Designing a nanobody against a bleomycin resistance protein

A methionine sits on a helix of our target, among alanines, a leucine and an isoleucine, making a greasy patch with charged residues nearby. The target is a bleomycin resistance protein from Actinomycetes, and the binder is a nanobody. Every structure and outcome here is computed rather than measured, so all we say about binding is a prediction.

Here is the target: MPSNDLAATLEFYERLGFENAGADHSKWNYLIIRRGTVHLHFYLDADVDPLTTASSCYLYTDDADALYAMWQAIGVPTDPSTGSRLQAPVDTEYGIREFALIDPSGNLIRVGSPPLV

And here is the starting nanobody: EVQLVESGGGLVQTGDSLRLSCAASGSIFSAELFAWFRQAPGKQRELVARVLISGGTAYADFAKVRFTISRDTAKQTVYLQMSSLRPEDTAVYYCAVARGLGAYWGQGTQVTVSS

Folding the sequences together gives this model.
């Protein structure tokens, strides 16, 4: 995923419990973050406009509501200039309980769990 | 299956200290994040303090001076030492842990601080 500021990207995801798992991002212009077995990769692109970023990924969790509640209570910075925010879970028409996270570079992180029974 | 059991809540007076404990059971013994949250009546649940497996800690502004989070990895237990308690600290206190993208919550323990 692109990032216009790898240090800011690391700080944003560290609040949510991710750890730096890669090489020195100031040297290689590349960031790898990890949480459990999940690795997210970011490359520096100083020309990224957070409001027009089209990059996204999809992550799975056992309970989307439990993870959402944790990130909501930690507090995800909302910033109109980047669009960063957390969006509440909904039941999708394709049978997934899903919420969304928008990071400071405008990347869309969709997080889903198994259908509610 | 992960289960979290909070203990140590109760009724105390302004200025008192209280230590909350959270014991983790089941297969989650090395969670990446342990945290305490609280929810006062009519308010949203908020972070009090968290500790990462790396040892890094973070505190809410109201907790930075008066509260200390710690953990005992051998006992799979996390603690919240609360000092100089005020009536505004009255809330249900929740333990929470994260392992990978899994998040797990305890049932909560009531803390009530009287004037």
């Amino acid at each position: 995923m692109p990032s216009n500021d790898l240090a800011a990207t690391l700080e944003f995801y560290e609040r949510l419990g991710f750890e730096n798992a890669g090489a020195d991002h100031s040297k290689w212009n590349y960031l790898i973050i990890r949480r459990g077995t999940v690795h997210l990769h970011f490359y520096l692109d100083a020309d990224v406009d957070p409001l027009t970023t089209a990059s996204s990924c999809y992550l799975y969790t056992d309970d989307a509501d439990a993870l959402y509640a944790m990130w909501q209570a930690i507090g995800v910075p909302t910033d109109p200039s980047t669009g960063s925010r957390l969006q509440a879970p909904v039941d999708t028409e394709y049978g997934i309980r899903e919420f969304a996270l928008i990071d400071p570079s405008g990347n869309l992180i969709r997080v889903g769990s198994p259908p509610l029974v | 299956e992960v289960q979290l059991v909070e203990s140590g809540g109760g009724l105390v007076q302004t200025g008192d200290s209280l230590r909350l404990s959270c014991a983790a059971s089941g297969s989650i013994f090395s969670a990446e994040l342990f945290a305490w949250f609280r929810q006062a009546p009519g308010k949203q649940r908020e972070l009090v303090a968290r500790v990462l497996i790396s040892g890094g800690t973070a505190y809410a502004d109201f907790a930075k001076v008066r509260f200390t989070i710690s953990r005992d990895t051998a006992k799979q237990t996390v603690y919240l030492q609360m000092s100089s308690l005020r009536p505004e600290d009255t809330a249900v206190y929740y333990c929470a842990v994260a392992r990978g993208l899994g998040a797990y919550w305890g049932q909560g323990t009531q803390v009530t601080v009287s004037s």

Numbering runs sequentially along each chain, with no antibody scheme. Our methionine is target Met70, and at the start it meets Ala98 and Ala103 of the binder's CDR3 loop, along with framework Trp105. Binder Leu101 lies against target Val38, Leu59 and Leu67, while framework Phe37, Arg45 and Leu47 gather around target Ala73.

1. Y104D is predicted to leave the binder's hold on the target far looser than the starting design's. Tyr104, in CDR3, only grazes target Asp62, and with aspartate there the model cannot place the binder reliably. Repulsion between the two acids is plausible, as is a role for the tyrosine in supporting its own loop, but so faint a contact does not settle the matter. We keep the starting design.

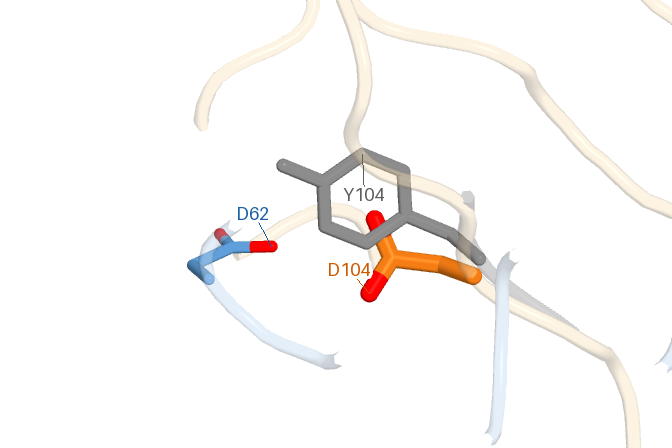
Y104D beside target Asp62, with the old side chain in gray, the new one in orange and target residues in blue. Only one of the repeated predictions is pictured each time, with dashes for its possible hydrogen bonds; the text follows the consensus of the predictions, so the two can differ.

2. Per the model, binding after E32D+L101R moves sharply downward. Beforehand, Glu32 in CDR1 hydrogen-bonds to the backbone of target Gly36, and binder Leu101 nestles among target Val38, Leu59 and Leu67. Afterward there is no trustworthy complex to inspect. Burying an arginine's charge among hydrocarbon side chains should be costly, which makes L101R the natural suspect, although this variant cannot separate the two mutations. Both are set aside.

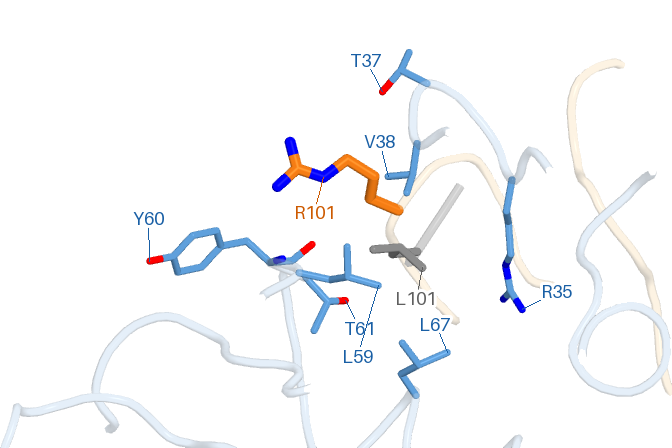
L101R among target Arg35, Val38, Leu59 and Leu67, with the variant laid onto the earlier design's pose.

3. The prediction for G100Q+A103N reads: probably a much worse binder. In CDR3, Gly100 uses its backbone to hydrogen-bond to target Arg35, and Ala103 rests on target Ala66, Leu67 and Met70. The variant finds no dependable binding position. Glutamine may restrict a loop that needs glycine's freedom, or asparagine may strand a polar amide on a greasy surface. The starting design stays.

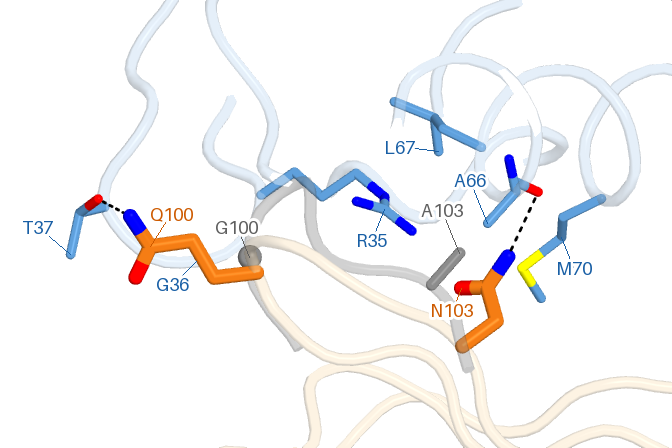
G100Q+A103N with target Arg35, Gly36, Ala66, Leu67 and Met70.

4. The binder bearing V97I+A103V is expected to engage the target more tightly than the starting design does. Both mutations are in CDR3. Val97 only brushes target Met70, and Ile97 makes no lasting contact. Val103 keeps the alanine's partners, target Ala66, Leu67 and Met70, and offers them more nonpolar surface. Elsewhere, binder Phe37 reaches Met70 and Leu101 reaches target Arg35, while Glu32 loses its hydrogen bond and Ala98 leaves Met70. A snugger fit by the valine is an appealing explanation, but neither mutation is tested alone. Together they become the best design so far.

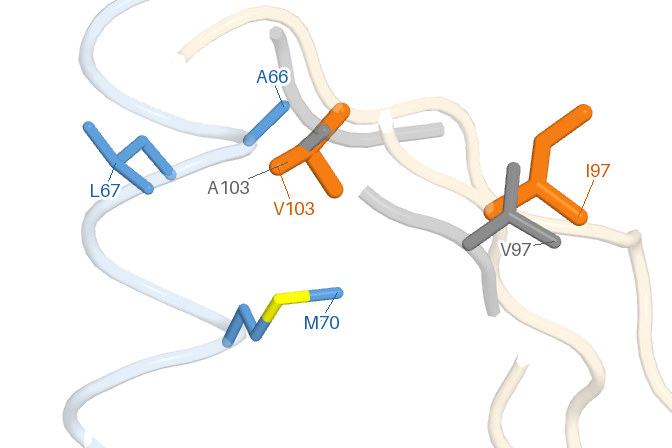
V97I+A103V near target Ala66, Leu67 and Met70.

5. Against the target, the G102N form is predicted to perform better than the best design so far. Gly102, in CDR3, makes only glancing contact with target Thr61. Asparagine hydrogen-bonds to Thr61 and to both the side chain and backbone of target Asp62, and it lies against that aspartate too. An amide can both donate and accept hydrogen bonds, which seems to suit this polar edge of the site. We carry it forward.

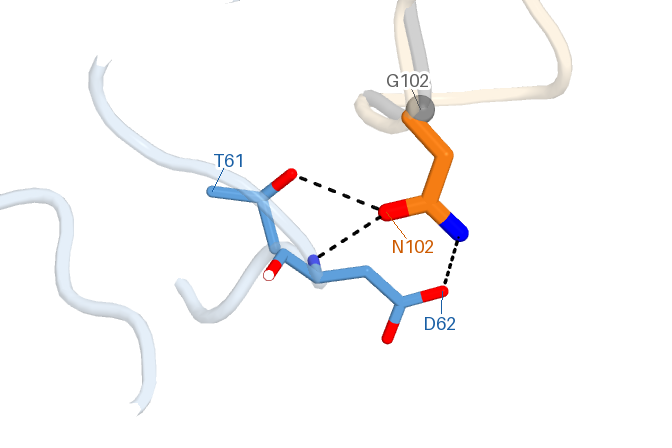
G102N with target Thr61 and Asp62.

6. The E32D variant gains predicted affinity. By now the glutamate in CDR1 scarcely reaches target Gly36, whereas aspartate, one carbon shorter, forms a salt bridge with target Arg35. The charge is the same, so the benefit presumably comes from where it is held. Binder Asn102 gives up its hydrogen bond to the side chain of target Asp62, yet the design still comes out ahead, and we keep Asp32. This also strengthens the suspicion of L101R in variant 2, though the background has changed since then.

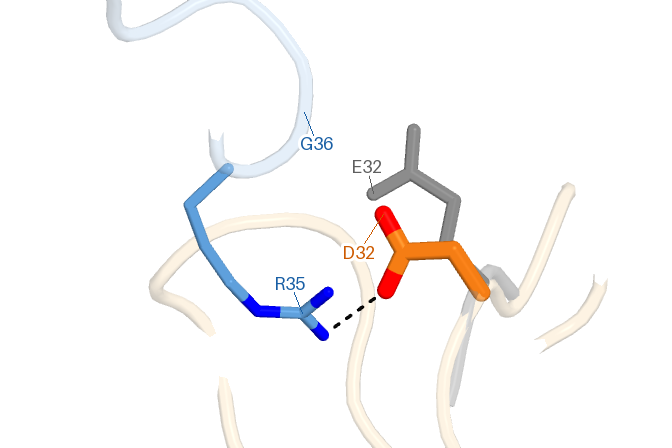
E32D with target Arg35 and Gly36.

7. N102D leaves the modelled hold on the target about as it was. Like the asparagine, this CDR3 aspartate hydrogen-bonds to target Thr61 and the backbone of target Asp62, and rests against the latter. It also brings two negative charges close together, apparently at little net cost. The preserved hydrogen bonds may matter more here than charge does. With nothing gained, Asn102 stays.

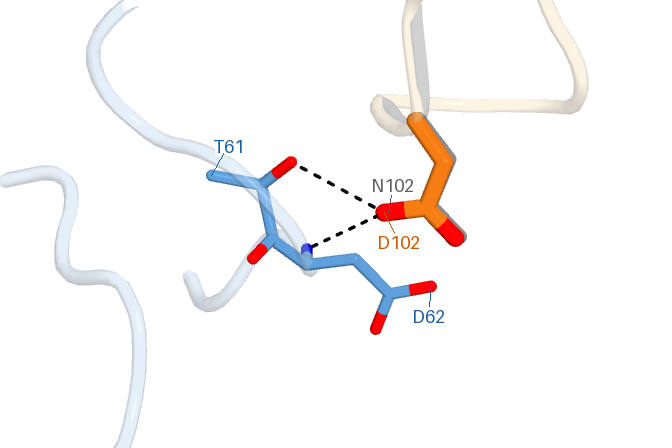
N102D with target Thr61 and Asp62.

8. Computed binding after L33I+G100R falls far below that of the best design so far. In CDR1, Leu33 touches target Arg35 and Met70, while isoleucine keeps Arg35 but trades Met70 for target Gly17. Arg100 retains the glycine's backbone bond to Arg35 and adds a hydrogen bond and close contact with target Thr37. Binder Asn102 even recovers its bond to the target Asp62 side chain. However, the Asp32 salt bridge disappears, as does the contact between binder Leu101 and Arg35. Disruption around that arginine may outweigh the additions, though we cannot assign it to either mutation. We drop both.

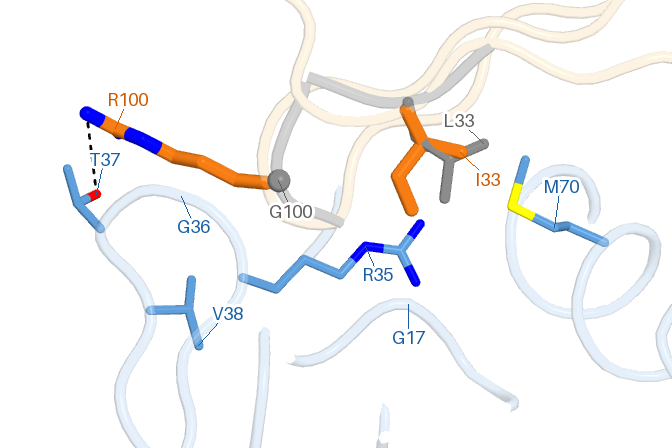
L33I+G100R with target Gly17, Arg35, Thr37 and Met70.

9. For L33R+L101I, the model's verdict is a probably far weaker binder. The original leucines, in CDR1 and CDR3, both lean on target Arg35, with Leu33 also meeting Met70 and Leu101 filling the pocket of Val38, Leu59 and Leu67. The variant yields no credible docked arrangement. Arg33 would put a positive charge beside the target's arginine, and isoleucine, which branches nearer the backbone, may fit the pocket poorly. Either could be responsible, and both leucines stay.

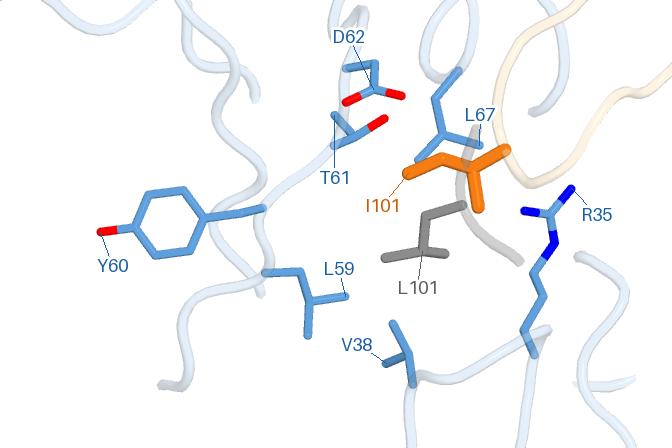
L101I with target Arg35, Val38, Leu59, Thr61 and Leu67.

10. With A96E+L101F, the binder is predicted to engage the target much less tightly than the best design so far. At the base of CDR3, Ala96 hardly meets target Met70, while glutamate presses against it. Phe101 keeps all the leucine's contacts, including the backbone bond to target Thr61, and extends to target Phe18 and Trp71. So more contacts need not mean a better design. The ring may crowd the pocket, or the glutamate may pay for shedding water beside a methionine. Neither is retained.

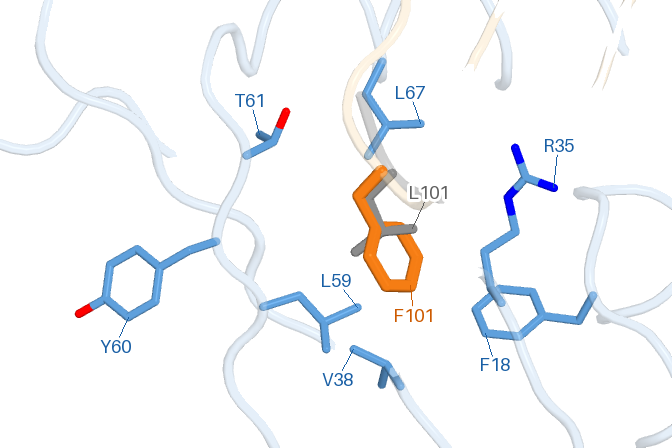
L101F with target Phe18, Arg35, Val38, Leu59 and Leu67.

11. The L52I form performs, in the model, on a par with the best design so far. Leu52, in CDR2, lies against target Glu19, and isoleucine adds target Gly17. Binder Arg50 gains a hydrogen bond to the backbone of target Arg15, and the backbone of binder Gly55 gains one to Glu19. These additions bring no clear advantage, perhaps because hydrogen bonds at a rim largely replace those with water. Leu52 stays.

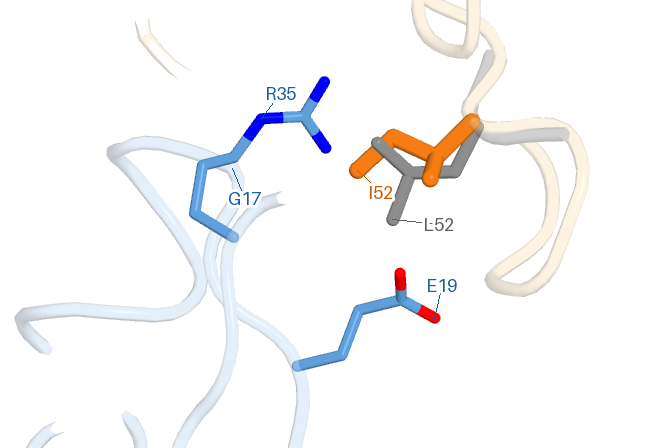
L52I with target Gly17, Glu19 and Arg35.

12. The A98I variant loses a great deal of predicted affinity. Ala98, in CDR3, now just skims target Arg35, and isoleucine reaches target Met70. Meanwhile binder Leu33 loses both Arg35 and Met70, and the Asp32 salt bridge breaks, although binder Asn102 regains its bond to the target Asp62 side chain. The larger residue appears to displace CDR1, so a position that makes little contact can still have little room to spare. We keep the alanine.

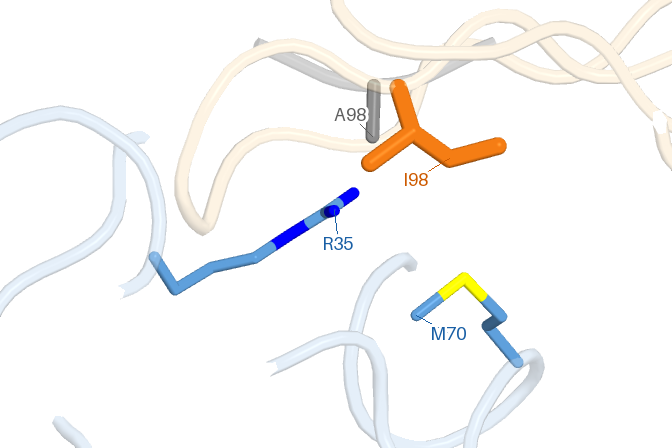
A98I with target Arg35 and Met70.

13. R50K leaves the predicted grip essentially unchanged. Arg50, in CDR2, hydrogen-bonds to the backbone of target Glu14, and lysine bonds to the backbones of both Glu14 and target Arg15. Each is a long, positive side chain able to donate to backbone carbonyls, which may be all this spot asks. Arg50 remains.

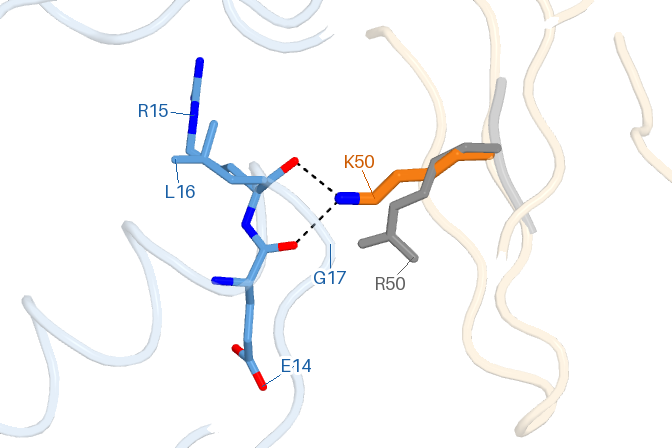
R50K with target Glu14, Arg15, Leu16 and Gly17.

14. After D32F, modelled binding drops steeply. The phenylalanine in CDR1 lies against target Arg35 and Gly36, but it cannot form the aspartate's salt bridge. Binder Leu33 also loses Arg35, and binder Leu52 loses target Glu19. Once again the bond from binder Asn102 to the target Asp62 side chain returns, so that bond is evidently a poor guide to quality. The loss of the charge pair and the bulk of the ring probably both contribute. Asp32 stays.

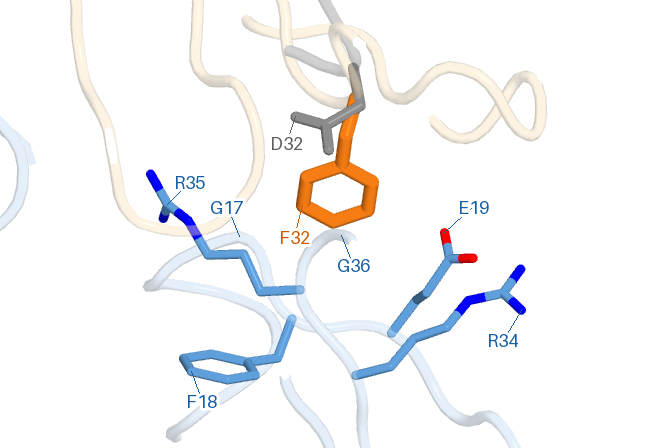
D32F with target Gly17, Glu19, Arg35 and Gly36.

15. The forecast for A98P+L101Y is probably a far poorer binder. These CDR3 mutations replace the alanine that skims target Arg35 and the leucine seated among target Val38, Leu59 and Leu67, and the model no longer settles on a convincing complex. Proline constrains the backbone, while tyrosine brings bulk and a hydroxyl to a nonpolar pocket. We cannot apportion the effect, and we keep neither.

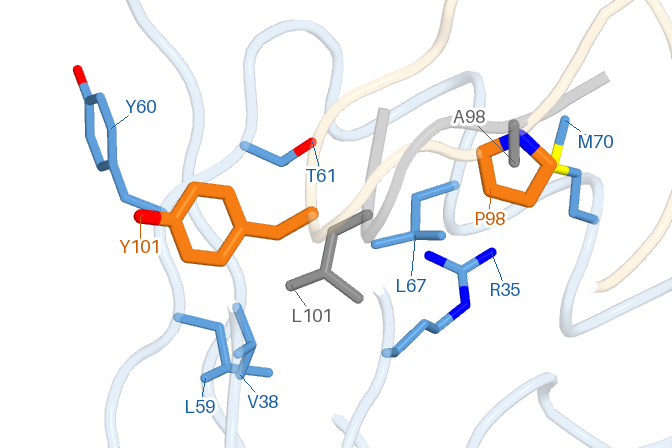
A98P+L101Y with target Arg35, Val38, Leu59, Leu67 and Met70.

16. The binder carrying L33M is expected to engage the target about as tightly as the best design so far. Methionine in CDR1 preserves the leucine's contacts with target Arg35 and Met70 and adds target Gly17. Unlike the isoleucine in variant 8, it still spans the arginine and the methionine, so a flexible nonpolar chain seems an adequate substitute. Leu33 stays.

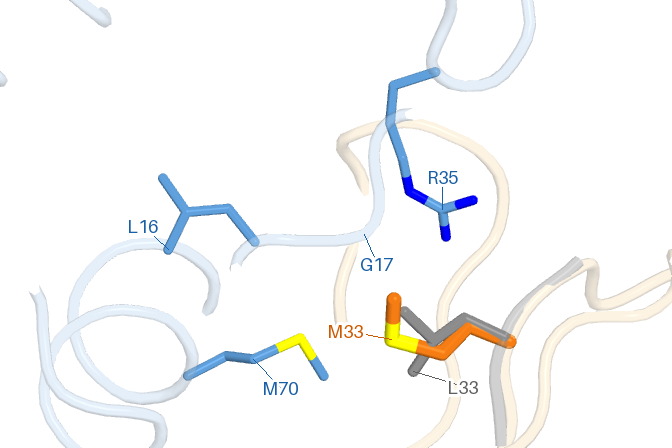
L33M with target Leu16, Gly17, Arg35 and Met70.

17. In the prediction, the L52R+A98L form performs worse than the best design so far. Where Leu52 simply rests on target Glu19, arginine adds a salt bridge to it and hydrogen bonds to the backbones of target Gly17 and Phe18, but also approaches the like-charged target Arg35. Leu98 reaches Arg35 and Met70, and binder Leu33 loses both, echoing A98I. Binder Ser54 loses its bond to Glu19, while binder Arg50 and Asn102 gain bonds to the target Arg15 backbone and Asp62, respectively. Crowding at position 98 is a reasonable guess, but the arginine's own effect is unresolved. Neither is adopted.

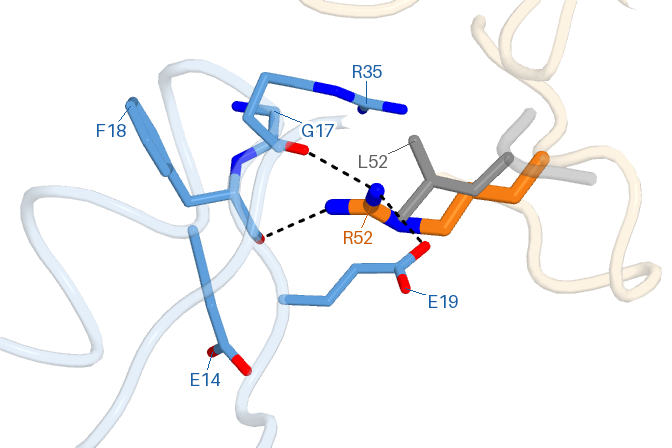
L52R with target Glu14, Gly17, Phe18, Glu19 and Arg35.

The best design overall is therefore variant 6, which carries E32D+V97I+G102N+A103V. It is predicted to bind far better than the start, and its interface is modelled with confidence.

Here is its sequence: EVQLVESGGGLVQTGDSLRLSCAASGSIFSADLFAWFRQAPGKQRELVARVLISGGTAYADFAKVRFTISRDTAKQTVYLQMSSLRPEDTAVYYCAIARGLNVYWGQGTQVTVSS

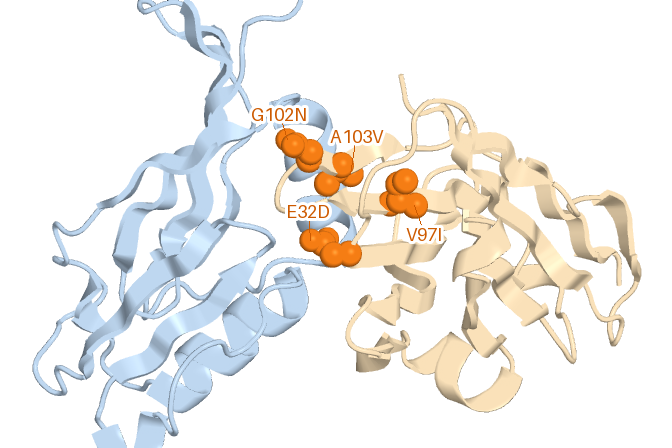
The whole final complex, with the target in pale blue, the binder in pale orange and the side chains that differ from the start as orange spheres.

So what does this target want? The predictions favor nonpolar cover for the helix around target Met70, supplied by binder Leu33, Phe37, Val103 and Trp105, with the valine's benefit seen only alongside Ile97. Binder Arg45 and the backbone of Leu47 hold target Ala73. The pocket of target Val38, Leu59 and Leu67 appears to suit leucine at binder position 101. Every replacement there fares much worse in the model, though always in company with another mutation.

Around that core, the predictions favor a short acid at binder position 32 to pair with target Arg35, and asparagine or aspartate at 102 to hydrogen-bond to target Thr61 and the Asp62 backbone. There is some latitude elsewhere: leucine or methionine at 33, arginine or lysine at 50, and leucine or isoleucine at 52.

The predictions argue against bulk at binder positions 32 and 98 and against aspartate at 104. With less certainty, they argue against replacing Gly100 or putting charged or polar side chains into the greasy core. Above all, they disfavor new contacts that come at the expense of those around target Arg35 and Met70.